# Nanobody substitutions against a Methanococcoides ASCH domain

The target is an ASCH domain-containing protein from Methanococcoides sp.

Target sequence: MRLLKVNQPWASMIAHGDKEIEVRSRNTNIREKIAIYATKTPPSSKDMEYVRNFFERDLQKKVPDYLMNLPTGRILATATLRKSVPFTPKMWKEERLWHMAPEVFFEEGHTFGWYLEDVVKLDSPRVCNLKKGTVVWDRTELQL

Starting nanobody, numbered sequentially: EVQLVESGGGLVQAGGSLRLSCVASGIIGSLKFAAWYRQPPGNERDWVATIVGDFIFNADSVKGRFTVSRDNAKNTLYLQMNSLEPEDTATYYCWDEERKIWGQGTLVTVSS

All structures and binding effects are predicted by computation, and none is measured.

## Round 1: F33S, V52I, F57Y

In the starting nanobody, CDR1 Phe33 grazes target Glu49. In CDR2, Val52 packs against target Ser45 and Glu49, and Phe57 against Pro43, Met48 and Met68. The variant is far less likely to bind, by the model, and is dropped. It has no reliable pose, and no single substitution can be blamed.

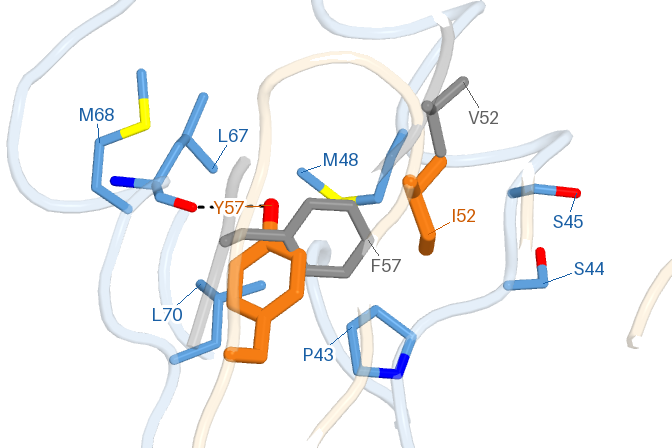
F57Y and V52I near target Pro43, Ser45, Met48 and Met68, with old side chains gray, new ones orange and target residues blue. In every panel, a dashed line is a polar contact in that particular model; the description keeps to bonds found in a majority of the models.

## Round 2: F33M, D54N, F57R

Binder Phe33 and Phe57 change again, alongside CDR2 Asp54, which brushes target Arg52. The combination is predicted to be severely damaging and is discarded. No dependable pose emerges. Arginine may suit the nonpolar surroundings of position 57 poorly, but its effect is not isolated.

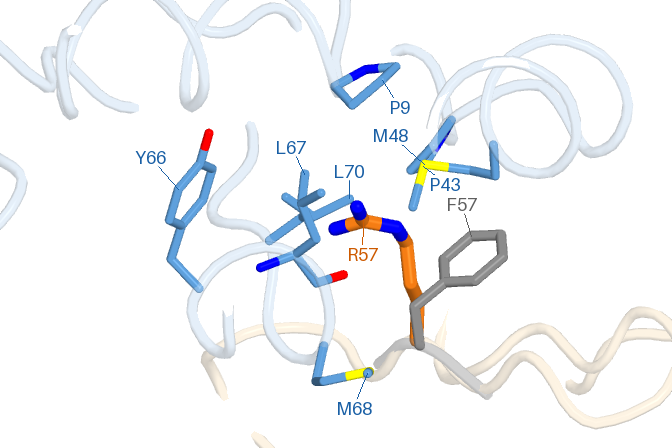
F57R, laid onto the earlier pose, near target Pro43, Met48 and Met68.

## Round 3: E97M

Glu97 in CDR3 hydrogen-bonds to target Ser45. With methionine, the nanobody is expected to be a much weaker binder, so glutamate stays. The complex cannot be modelled confidently, suggesting that this position favors a polar or acidic group.

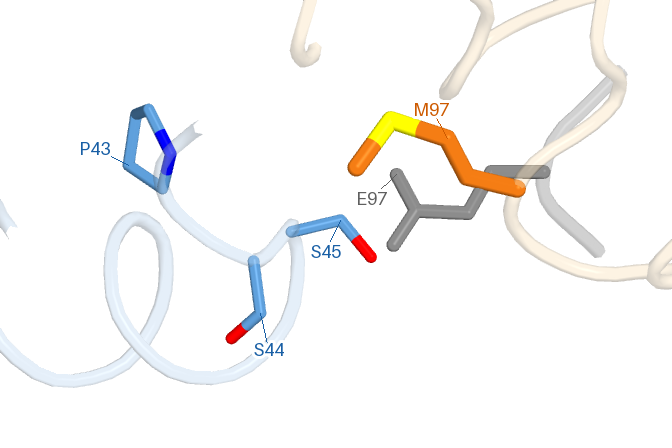
E97M beside target Pro43, Ser44 and Ser45.

## Round 4: D54G

Binder Asp54 makes only marginal contact with target Arg52. Glycine is predicted to be highly damaging and is rejected. No clear pose remains, which so small a contact hardly explains. Lost charge attraction or a looser CDR2 may contribute.

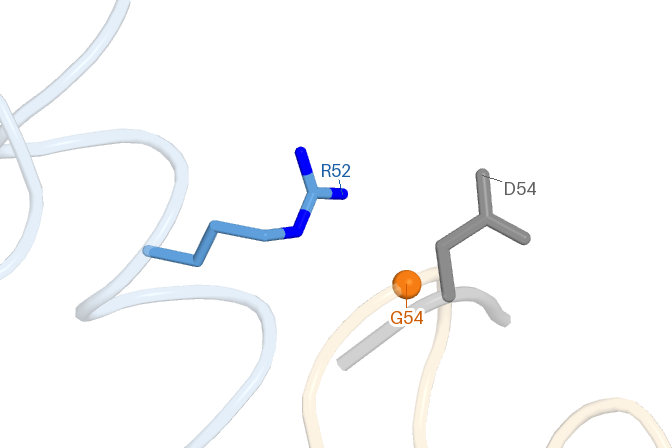
D54G beside target Arg52.

## Round 5: K32Y, T50V, I56F

CDR1 Lys32 has no stable target contact, while CDR2 Thr50 and Ile56 graze target Ser45 and Met68, respectively. This variant is more likely to bind, by the model, and becomes the current lead.

Binder Tyr32 hydrogen-bonds to target Glu49, Val50 packs against Pro43 and Ser45, and Phe56 remains peripheral. Framework Trp47 gains target Leu70 and Thr72, although binder Phe55 and Phe57 lose some packing. Valine plausibly suits the nonpolar proline ring better than threonine does, but the credit cannot be divided.

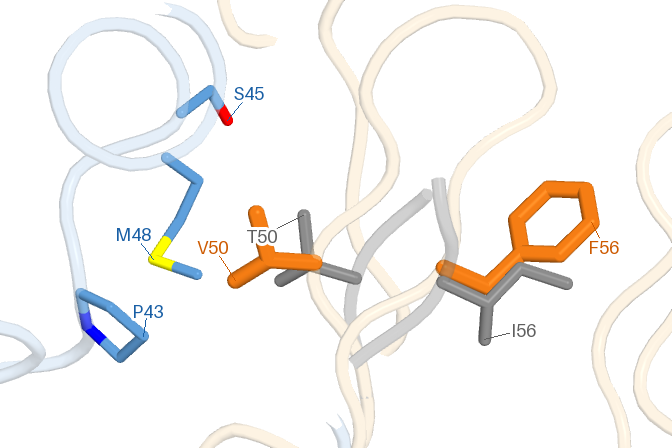
T50V and I56F with target Pro43, Ser45 and Met48.

## Round 6: A59F

CDR2 Ala59 lightly touches target Asn69 and Leu70. Phenylalanine is expected to give a far weaker binder, and the current lead stands. No credible pose is found. The ring may disrupt the neighboring backbone hydrogen bonds from binder Asn58 and Asp60 to the target.

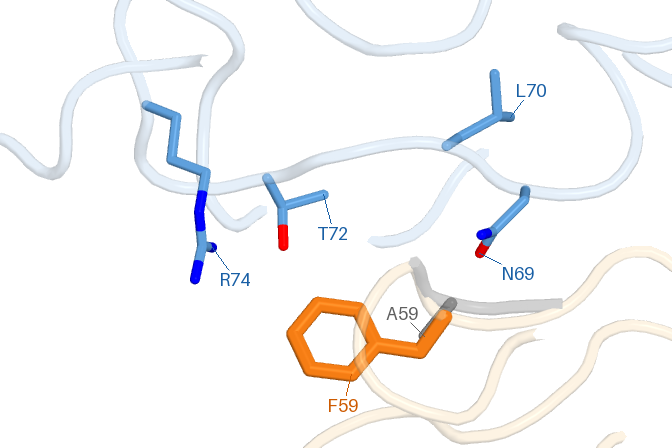
A59F near target Asn69, Leu70, Thr72 and Arg74.

## Round 7: F33K, F56T, N58H

Binder Phe33 now rests against target Ser45 and Glu49, Phe56 brushes Met68, and Asn58 pairs its backbone with those of Met68 and Leu70. The model makes binding much less likely, and the set is dropped. Without a trustworthy pose the cause is unresolved, though lost aromatic packing at position 33 is a candidate.

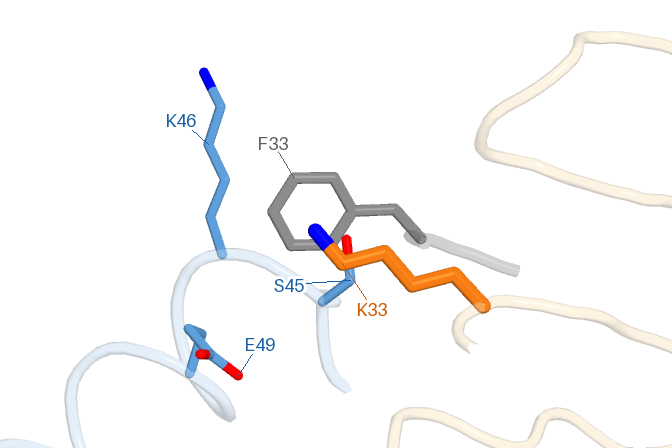
F33K near target Ser45, Lys46 and Glu49.

## Round 8: I51V

Ile51 in CDR2 just reaches target Ser45. Shortening it is predicted to be damaging, so isoleucine is retained. Val51 has no persistent target contact. That small loss explains little, and isoleucine may instead help support the loop.

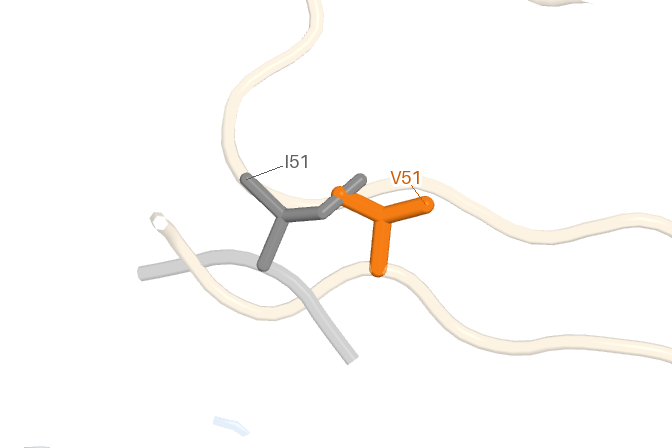
I51V, with no target residue close enough to be drawn.

## Round 9: V52A

Binder Val52 lies against target Ser45 and Glu49. The alanine variant is expected to be a stronger binder and takes over as the current lead.

The pose shifts, placing Ala52 against target Ser45 and Met48. Binder Phe55 gains target Met48 and Val63, and Trp47 hydrogen-bonds to the Lys40 backbone. The hydrogen bond from binder Tyr32 is lost, as is some packing by Phe33 and Tyr37. A smaller side chain probably lets CDR2 settle better against the target helix.

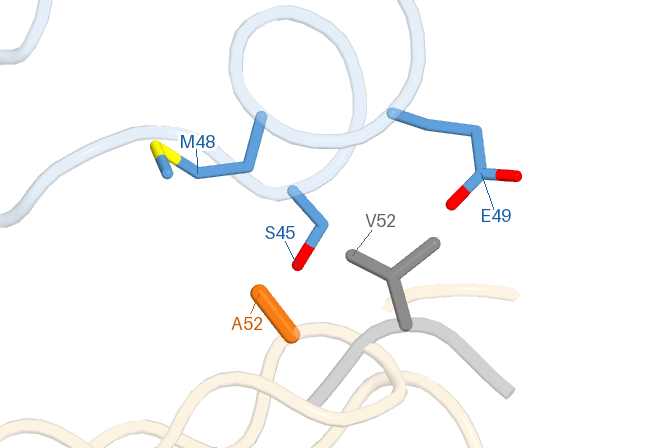
V52A beside target Ser45, Met48 and Glu49.

## Round 10: G53E, F56Y

In CDR2, Gly53 grazes target Arg52 and Phe56 grazes Met68. The pair is predicted to be strongly damaging and is not kept. Binder Glu53 forms a salt bridge with target Arg52 but also approaches Glu49, while Tyr56 stays peripheral. Repulsion or lost glycine flexibility may outweigh the bridge, although neither substitution is tested alone.

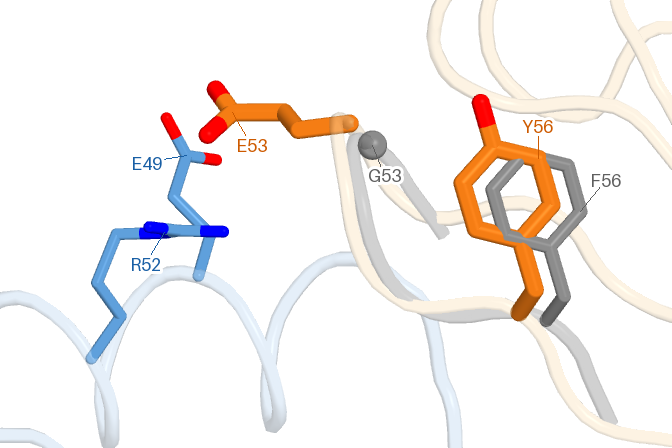
G53E and F56Y with target Glu49 and Arg52.

## Round 11: F55L, F57R

CDR2 Phe55 contacts target Met48, Arg52, Val63, Leu67 and Met68, while Phe57 contacts Pro43, Met48 and Leu70. The variant is expected to be a much weaker binder, leaving the current lead in place. Its pose is undetermined. Reduced packing and a charge in this largely hydrophobic patch could both contribute.

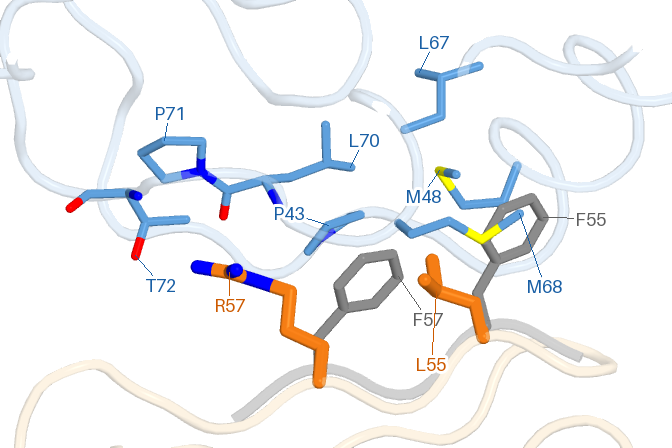
F57R and F55L, laid onto the earlier pose, near target Pro43, Met48, Met68 and Leu70.

## Round 12: Y32N, F57I

Binder Tyr32 no longer holds a target contact, and Phe57 sits against target Pro43, Met48 and Leu70. Together the substitutions are predicted to be advantageous, and both enter the current lead.

Asn32 also lacks a steady contact, while Ile57 keeps target Met48 and Leu70. Binder Trp47 picks up target Pro43 and Leu70 but loses its Lys40 hydrogen bond, and polar contacts from binder Asp60 and Lys63 also lapse. A compact hydrophobic residue at 57 may let Trp47 seat better, though Asn32 could contribute indirectly.

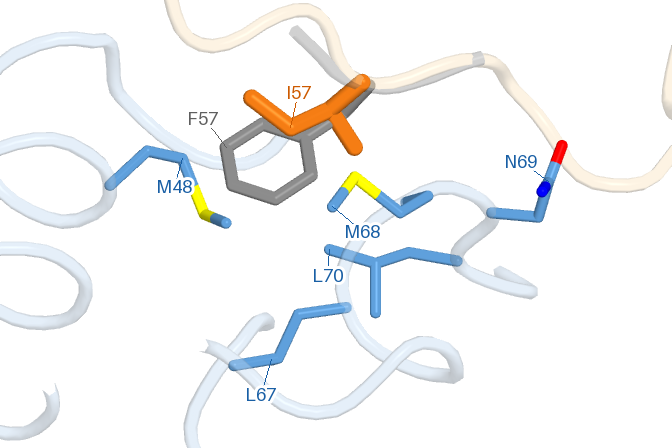
F57I, with the old binder laid onto the new pose, near target Met48, Met68 and Leu70.

## Round 13: D54E, F55V

Binder Asp54 skims target Arg52, and Phe55 lies against Met48, Arg52, Val63 and Met68. Binding becomes far less likely, by the model, so neither substitution is kept. Glu54 remains marginal, while Val55 retains only target Arg52. Valine is probably too short for the hydrophobic patch, although Glu54 may share responsibility.

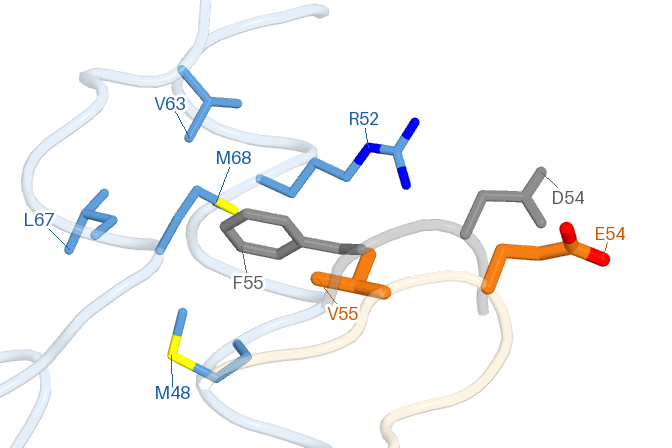
F55V and D54E near target Met48, Arg52, Val63 and Met68.

## Round 14: F55K

Binder Phe55, with the same contacts, now changes alone. Lysine is predicted to be severely damaging, and phenylalanine stays. No convincing pose results. Lysine probably cannot replace the ring's broad nonpolar surface, and it brings positive charge near target Arg52.

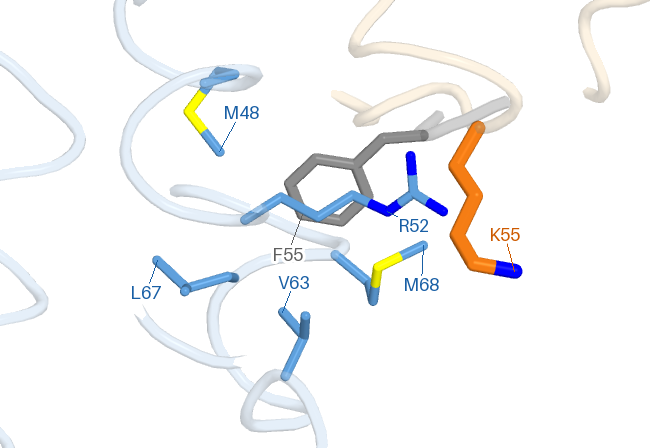
F55K near target Met48, Arg52, Val63 and Met68.

## Round 15: A52Y

In the current lead, binder Ala52 sits against target Ser45 and Glu49. Tyrosine is expected to make a weaker binder and is set aside.

Tyr52 hydrogen-bonds to the target Pro43 backbone and packs against Ser44, Ser45 and Met48. However, the pose moves: binder Trp47 loses target Pro43 and Leu70, and Val50 loses Ser45. The ring's bulk seems to displace packing that matters more than the new polar contacts.

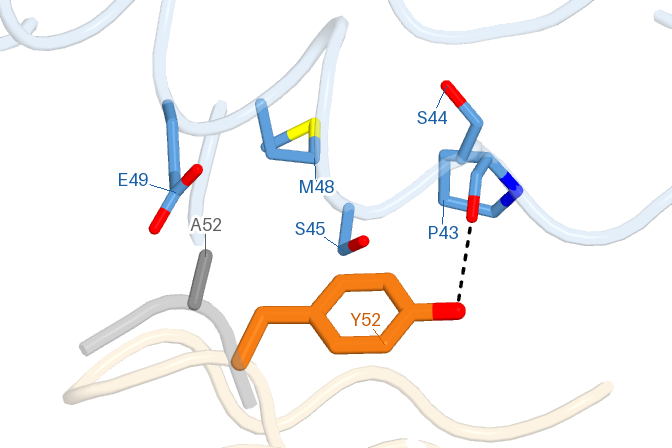
A52Y near target Pro43, Ser44, Ser45, Met48 and Glu49.

## Round 16: I57V

Binder Ile57 packs against target Met48 and Leu70. With valine the nanobody is more likely to bind, by the model, and this becomes the current lead. Val57 keeps the same partners, so the contacts do not explain the gain. A smaller branched side chain may simply fit more easily.

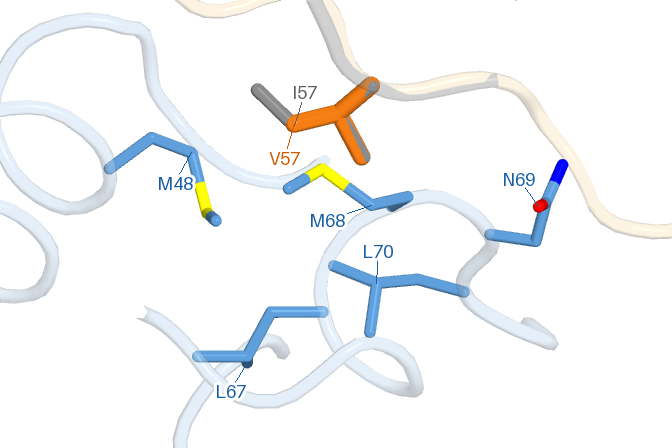
I57V near target Met48, Met68 and Leu70.

## Round 17: E97D

Binder Glu97 packs against target Ser45 and hydrogen-bonds to it, including to its backbone. Aspartate is predicted to be tolerated, with no clear gain, so the current lead is unchanged. Asp97 only brushes Ser45. Given the methionine result, acidic or polar character may matter more than these particular bonds.

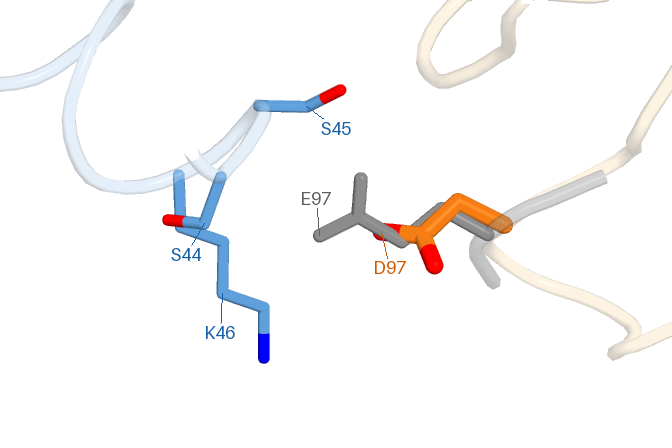
E97D beside target Ser44, Ser45 and Lys46.

## Round 18: A34S

CDR1 Ala34 makes slight contact with target Ser45. The serine variant is about as likely to bind, by the model, and is not carried forward. Ser34 adds a hydrogen bond to Ser45 involving the backbone, which may only repay the cost of shedding water.

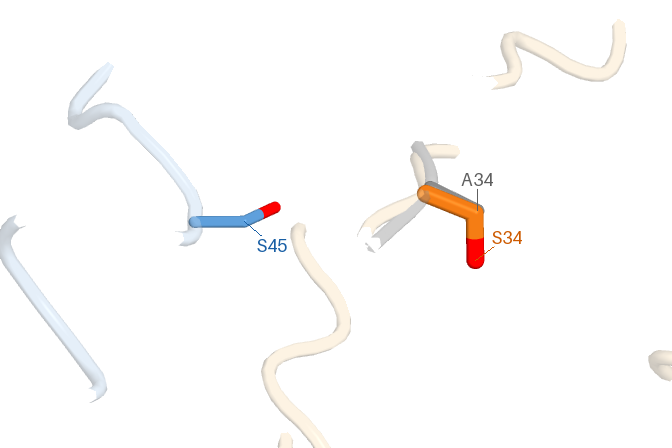
A34S beside target Ser45.

## Final design and target preferences

The best design comes from round 16 and carries K32N, T50V, V52A, I56F and F57V. It is expected to be a far stronger binder than the starting nanobody, and its interface is modelled with confidence.

Final sequence: EVQLVESGGGLVQAGGSLRLSCVASGIIGSLNFAAWYRQPPGNERDWVAVIAGDFFVNADSVKGRFTVSRDNAKNTLYLQMNSLEPEDTATYYCWDEERKIWGQGTLVTVSS

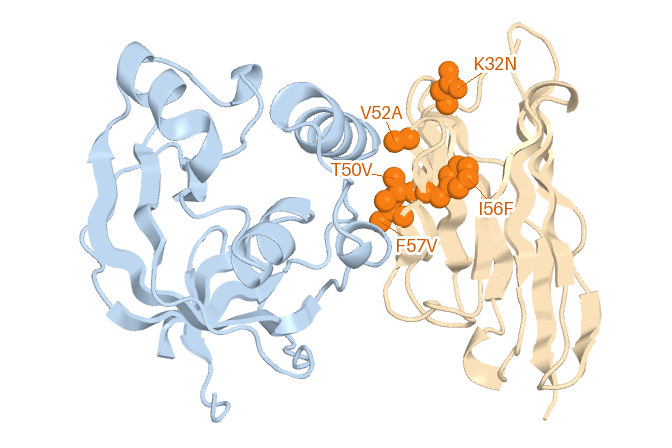
The final complex, with the target pale blue, the binder pale orange and side chains that differ from the start as orange spheres.

The predictions favor a CDR2 that fits a largely hydrophobic patch. Binder position 55 suits phenylalanine, spanning target Met48, Arg52, Val63 and Met68. Position 57 suits a compact hydrophobic residue such as valine against Met48 and Leu70, and position 52 suits alanine beside Ser45 and Glu49. Binder Phe33, Tyr37, Trp47 and Val50 extend the modelled packing toward target Pro42, Pro43 and Ser45, though none is varied alone.

Around this patch, the predictions favor keeping Ile51, Asp54 for its salt bridge to target Arg52 in the final model, and an acidic residue at 97 near target Ser45. The backbone hydrogen bonds from binder Asn58 and Asp60 to the target Met68–Leu70 segment appear in both the starting and final designs.

The predictions disfavor bulky rings at binder positions 52 and 59, lysine at 55, glycine at 54 and methionine at 97. Arginine at 57, glutamate at 53 and smaller aliphatic residues at 55 are also suspect, but only from combined substitutions. An added hydrogen bond or salt bridge does not by itself improve predicted binding.